Interviewer: The target is the bacterial ribosomal silencing factor RsfS: MLSAARIAAEAALAKKAEDVVILDVRGLTSYADYFVLATGTSDRQVMAIADSIQEEMRKAGHRELGIEGYELGEWVLLDFGDVVAHVFDEETRRLYDIEGLWAEAPRISME

The starting minibinder is: RNVFMRERKKEKDGKSYKIMLLAELIRSGDKLLYIIFLWITKQDENGRWYPIYEAKIPVIVSSKEELEEIIDEILDEAEEFIESLN

Structure prediction before any mutation:
């Protein structure tokens, strides 16, 4: 589970995503284990980040259960079950403040 | 699917609004427990969006079909809320 979250986070970084964060949401109000958050500076970069996450997770054997929001490039949600990736543009990330909704979730280092 | 989104757009009196819903599975057993996050946002004169209403709605359902019905009701009520604004 954590290794899958790190794969998604590194896939986002490979496309120069900003503010990449892993939240440990185990035991909080979520069925998932980890959220991976990433920011792109344009709709095209958001889509590229989402593509990279999908490809690298697929290569590692992590099945995608669903994808939302890809076509607009403002907020792409990638559901892998135990890991959920959220890829935003900067304004959308600020507007919905997902980190604030899970403020008590520990952040996992990207070492 | 454990997490998904729904969006609706609405215009009223020359003003633009969006309804954003995020549904997240919390527990799966005999029943499904979801938490639904709801935002109603309004666009200002510079094109920037800001929230005018936020809610966190726990729901317990027997099926995804029942969940979709509840989500449609929530979205319909959010549209009615926008329509009631002056």
């Amino acid at each position: 589970m954590l290794s899958a979250a790190r794969i998604a986070a590194e896939a986002a970084l490979a496309k120069k995503a900003e503010d990449v964060v892993i939240l440990d949401v185990r035991g909080l109000t979520s069925y998932a284990d980890y959220f991976v958050l990433a920011t792109g500076t344009s709709d095209r970069q958001v889509m590229a980040i989402a593509d990279s996450i999908q490809e690298e997770m697929r290569k590692a054997g992590h099945r995608e259960l669903g994808i939302e929001g890809y076509e607009l490039g403002e907020w792409v949600l990638l559901d892998f079950g135990d890991v959920v990736a959220h890829v935003f543009d900067e304004e959308t990330r600020r507007l919905y403040d997902i980190e604030g909704l899970w403020a008590e979730a520990p952040r996992i280092s990207m070492e | 699917r454990n997490v998904f989104m729904r969006e609706r757009k609405k215009e009223k009196d020359g003003k633009s609004y969006k309804i954003m819903l995020l549904a997240e599975l919390i527990r799966s057993g005999d029943k499904l427990l979801y938490i639904i996050f709801l935002w109603i946002t309004k666009q200002d004169e510079n094109g920037r969006w800001y929230p005018i209403y936020e809610a966190k709605i726990p729901v317990i359902v027997s099926s995804k079909e029942e969940l979709e019905e509840i989500i449609d009701e929530i979205l319909d009520e959010a549209e009615e809320f926008i329509e009631s604004l002056n």

Designer: All structures and outcomes here are computed, with effects judged from interface scores rather than measured by experiment.

Interviewer: The first trial makes E24->W and R27->E in the binder's second strand. What happens?

Designer: The result is inferior by the score, so the starting design stays. Binder E24 hydrogen-bonds to target S30 and rests against S30 and W102. The tryptophan trades these for target F35 and V84, while binder V3 loses its hold on target D79 and V84. Its bulk may disturb the fit, though position 27 also loses a faint contact.

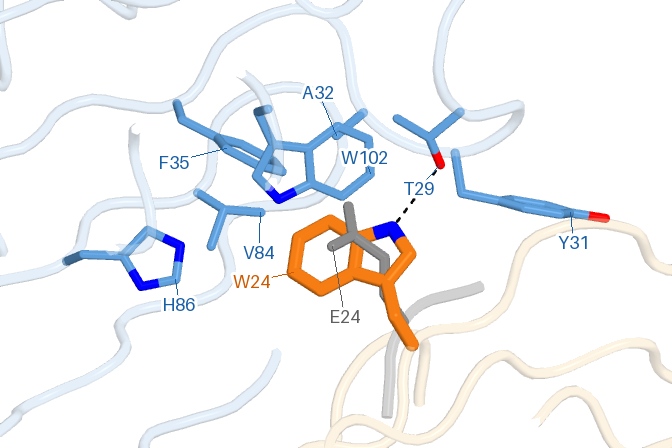
E24->W, with the old side chain gray, the new one orange and target residues blue, including F35, V84 and W102. In every panel, a dashed line is a polar contact in that particular model; only those that persist from model to model count as bonds in the text.

Interviewer: What about V3->R in the first strand with W39->Y in the third?

Designer: That pair is far inferior by the score. Binder V3 lies against target L77 and V84, and binder W39 against target W75, Y96 and L101. The variant cannot be placed reliably, so I can only infer that a charge and a smaller ring may suit these hydrophobic surfaces poorly.

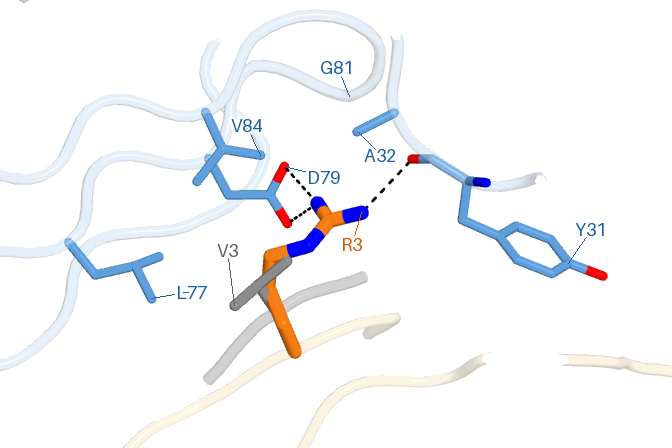
V3->R beside target Y31, L77, D79 and V84.

Interviewer: And E24->G with W49->P?

Designer: This one is superior by the score and becomes the best design so far. Glycine gives up the glutamate's contacts and only grazes target Y31. In the fourth strand, proline settles against target E91 and L95, which the tryptophan hardly reached. Binder R1 also gains a salt bridge to target D79, although backbone hydrogen bonds to that residue disappear. Smaller residues may let the sheet seat better, but neither change is tested alone.

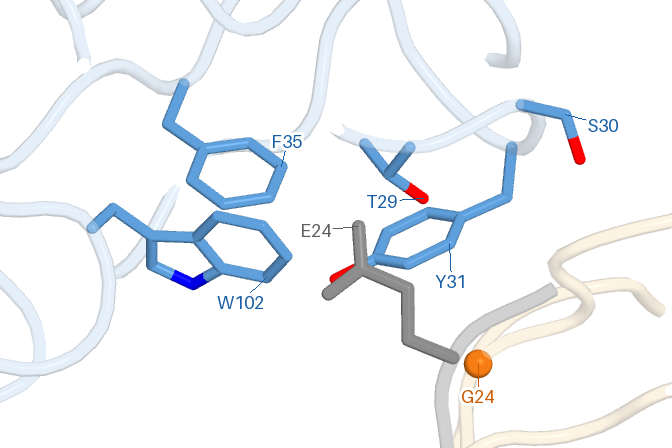
E24->G near target S30, Y31 and W102.

Interviewer: How do F37->M and W39->F, both in the third strand, fare?

Designer: By the score, they are far inferior. Position 37 exchanges target W102 for Y31, and position 39 keeps target Y96 and L101 but loses W75 and I98. Both replacements are hydrophobic, which suggests this patch also needs the breadth of the original rings.

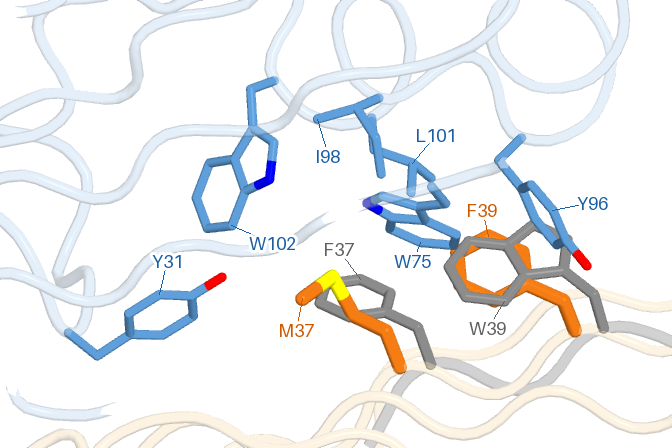
F37->M and W39->F among target W75, Y96, I98, L101 and W102.

Interviewer: What comes of V3->L with M20->K?

Designer: The design is far inferior by the score. Lysine keeps methionine's place in the second strand against target W75 and Y96, but a charge there may be costly to shield from water. Leucine swaps target D79 for V84, and binder R1 loses its salt bridge to D79. Either change could be responsible.

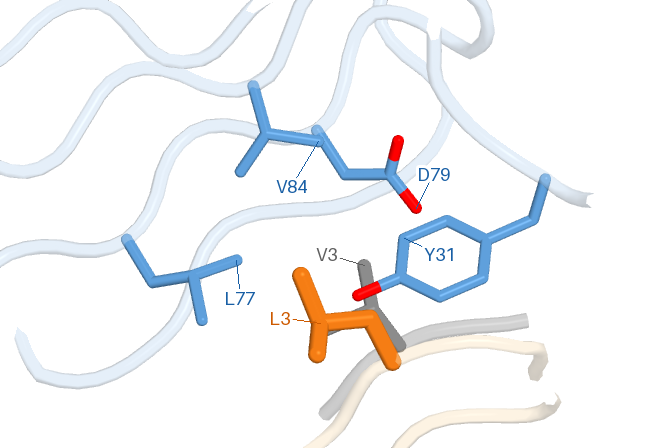
V3->L with target Y31, L77, D79 and V84.

Interviewer: Suppose the changes are E7->D and R27->K.

Designer: The score is essentially level, and neither is kept. Binder E7 sits near the like charge of target E74, whereas the shorter aspartate has no lasting contact. Lysine brushes target S30 just as arginine does. Both changes preserve charge at the margins of the interface.

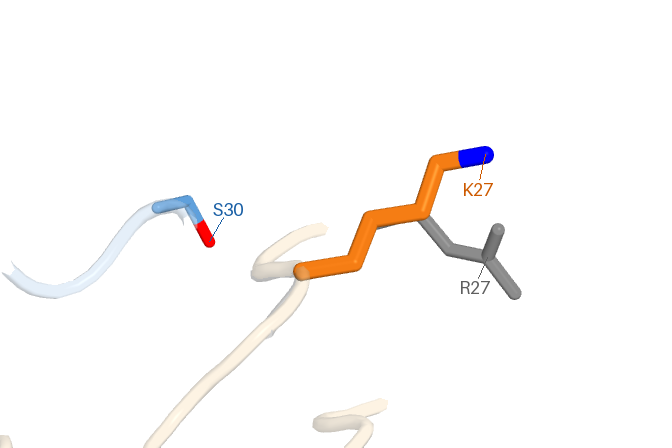
R27->K next to target S30.

Interviewer: What does L22->E do alongside R48->Y?

Designer: It gives a design far inferior by the score, with no dependable placement on the target. Binder L22, in the second strand, lies against target W75, while binder R48 only skims target E91. Burying a carboxylate by an aromatic ring is my main suspect, but the tyrosine cannot be excluded.

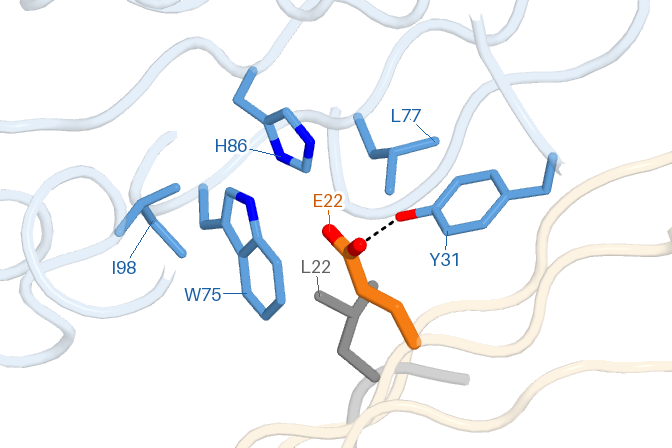
L22->E amid target W75, L77 and I98.

Interviewer: Where do E7->L and I26->E leave things?

Designer: They are superior by the score, and both carry forward. Leucine, in the first strand, removes the negative charge near target E74 and lightly touches target L72. Glutamate at 26 keeps the backbone hydrogen bond to target S30 but loses isoleucine's contact with T29. Relief of repulsion is plausible, though this pairing cannot establish it.

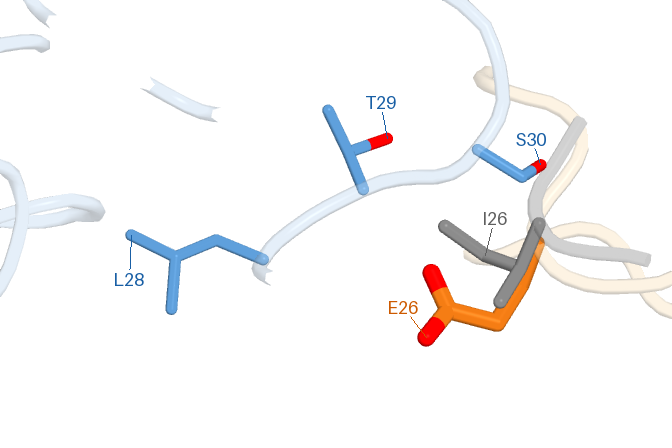
I26->E alongside target L28, T29 and S30.

Interviewer: How about M20->Y and L25->S in the second strand?

Designer: Against the best design so far, that is inferior by the score. Tyrosine meets target W75 and Y96 as methionine does, and serine retains the backbone hydrogen bond to target S30. However, binder L22 comes away from target W75, so the rigid ring may fit less comfortably than flexible methionine.

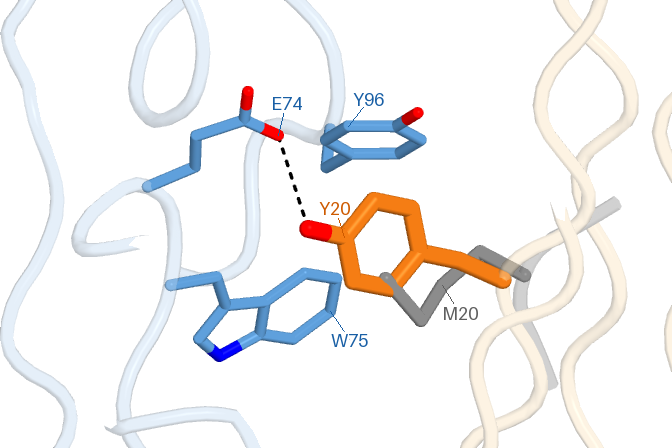
M20->Y by target E74, W75 and Y96.

Interviewer: What follows from R27->G with P51->I?

Designer: The pair is superior by the score, giving a new best design so far. In the fourth strand, isoleucine sits against target L95, which proline only grazed. Glycine, like arginine, scarcely meets target S30, but neighboring binder E26 now leans on and hydrogen-bonds to target T29. Better hydrophobic coverage and a freer backbone could both contribute.

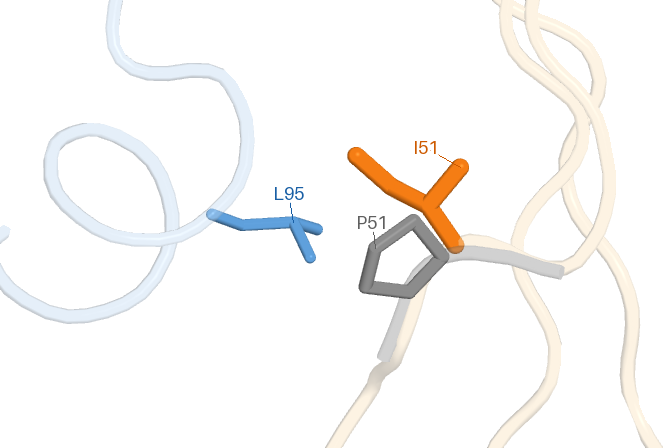
P51->I beside target L95.

Interviewer: And F4->Y with M5->L, in the first strand?

Designer: Those are inferior by the score. Leucine still contacts target E68, W75 and L77, but methionine's backbone hydrogen bond to E68 is gone. Tyrosine loses phenylalanine's light touch on target E68 and L77. A side-chain change can cost a backbone bond by nudging the strand, which may be happening here.

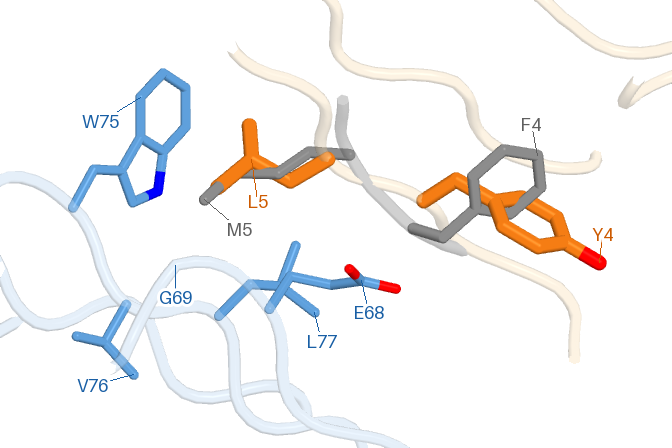
F4->Y and M5->L near target E68, W75 and L77.

Interviewer: What is the verdict on K9->R with L25->F?

Designer: It is inferior by the score. Arginine keeps lysine's contact with target L72 and adds a salt bridge to E74. But position 25 loses its backbone hydrogen bond to target S30, and binder R1 lets go of target D79. Those losses seem to outweigh the added charge pair.

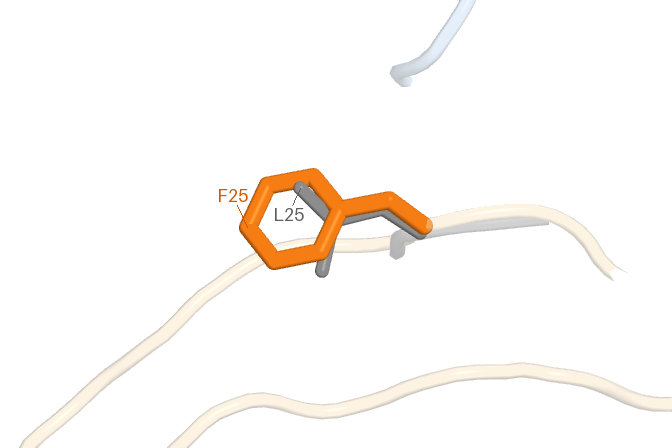
L25->F, with no target residue near enough to draw.

Interviewer: Take K9->S with E54->K. How does that compare?

Designer: It is about even by the score, so the best design so far stands. Serine gives up lysine's contact with target L72, suggesting that contact matters little. Position 54, in the fourth strand, makes no persistent contact with either charge.

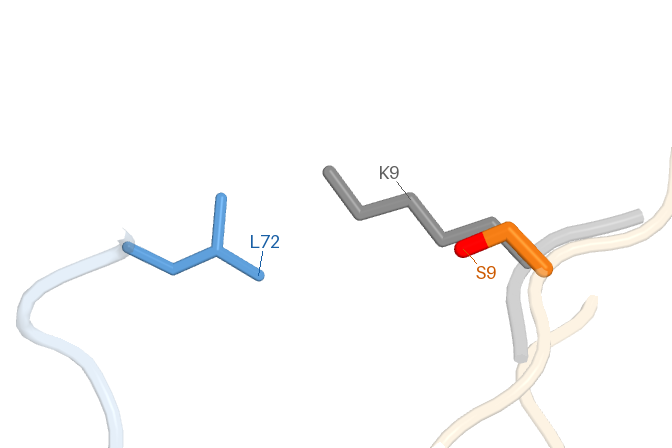
K9->S shown with target L72.

Interviewer: What happens with V3->I and E26->T?

Designer: By the score, the variant is inferior. Isoleucine keeps valine's contacts with target Y31, D79 and V84 and adds L77. Threonine retains its own backbone's hydrogen bond to target S30, but loses glutamate's bonds to target T29 and the S30 backbone. Its shorter reach is a likely cause, although crowding at position 3 remains possible.

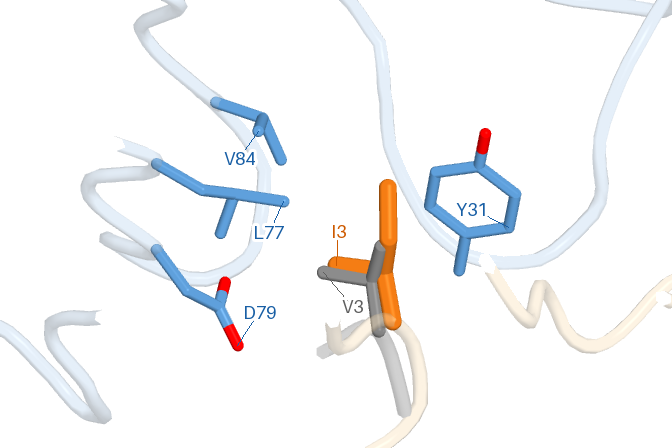
V3->I among target Y31, L77, D79 and V84.

Interviewer: And R1->Y, in the opening loop, with I51->L?

Designer: That combination is far inferior by the score. Binder R1 lies along target L65, G66 and D79 and forms salt bridges with E68 and D79; uncharged tyrosine holds none of these. Leucine at 51 also reaches target L95 less well than isoleucine. I suspect the lost charge pairing most, but both sites lose contact.

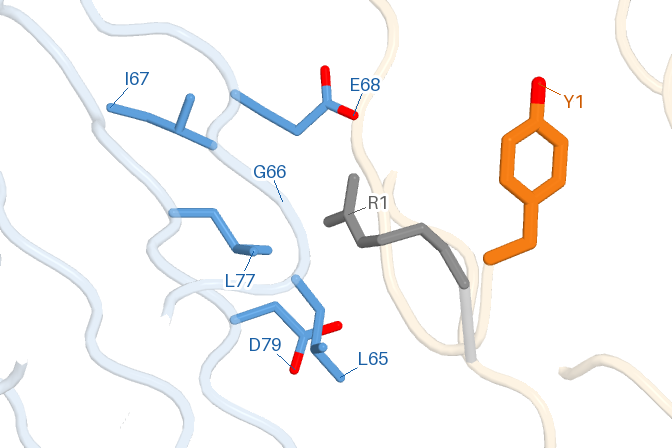
R1->Y near target L65, G66, E68 and D79.

Interviewer: How does L22->W do with E26->S?

Designer: It comes out far inferior by the score. Binder L22 by now only skirts target L77, I98 and W102, whereas tryptophan presses against Y31, L77 and W102. Meanwhile binder F37 loses target W102, hinting that the new ring displaces a neighbor. Serine also forfeits glutamate's hydrogen bonds to target T29 and the S30 backbone.

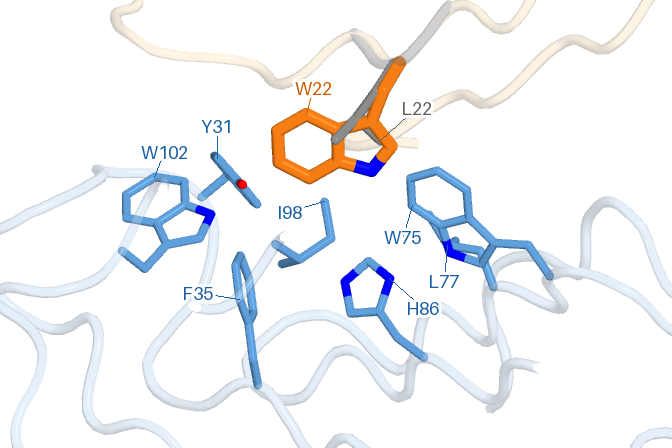
L22->W amid target Y31, W75, L77 and W102.

Interviewer: What about V3->A with K18->P?

Designer: These are far inferior by the score, and the binder shifts on the target. Alanine keeps target Y31 and gains a backbone hydrogen bond to D79, but loses V84. Binder K18's salt bridge to target E74 vanishes, with proline lying against target L95 and Y96 instead. Proline lacks a backbone amide hydrogen and may distort the second strand, while alanine may underfill its site.

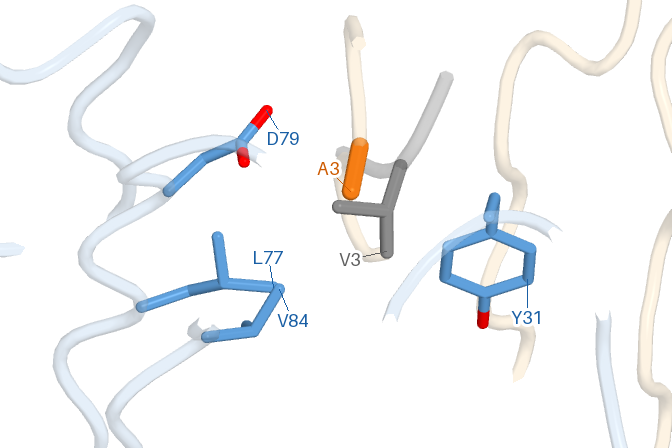
V3->A beside target Y31, L77, D79 and V84.

Interviewer: Which design is best overall?

Designer: The one carrying E7->L, E24->G, I26->E, R27->G, W49->P and P51->I. It is far superior to the start by the score, and its interface is predicted with confidence. Its sequence is: RNVFMRLRKKEKDGKSYKIMLLAGLEGSGDKLLYIIFLWITKQDENGRPYIIYEAKIPVIVSSKEELEEIIDEILDEAEEFIESLN

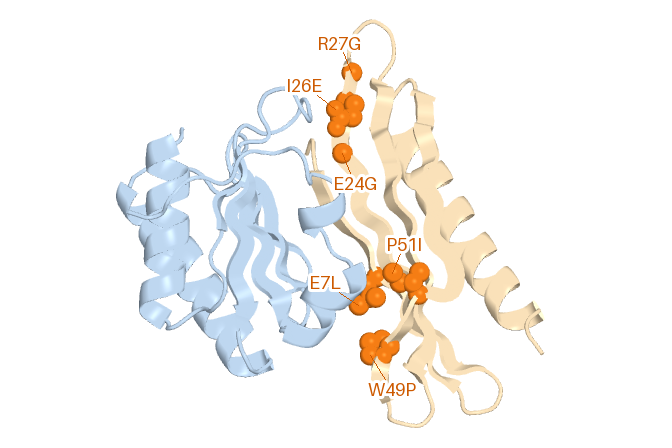
The final complex, with the target pale blue, the binder pale orange and side chains that differ from the start as orange spheres.

Interviewer: So what does this target want from a binder?

Designer: The predictions favor a hydrophobic sheet face over target W75, L77, Y96, I98, L101 and W102, with flexible methionines at binder positions 5 and 20 and broad aromatics at F37 and W39. They favor modest hydrophobic side chains at binder V3 and L22, and binder P49 and I51 against the target helix bearing L95.

Around that face, they favor binder R1 pairing with target E68 and D79, and binder K18 with target E74, with an uncharged residue nearby at binder position 7. Binder E26 and the backbone of L25 hold the target's T29 and S30 loop, flanked by glycines at 24 and 27.

Since the changes come in pairs, each single preference is an inference. Still, the predictions argue against charges at binder positions 3, 20 and 22, bulky rings at 20, 22, 24 and 25, proline at 18, and shorter side chains at 26 and 39. An added contact tends not to pay when it costs an established one.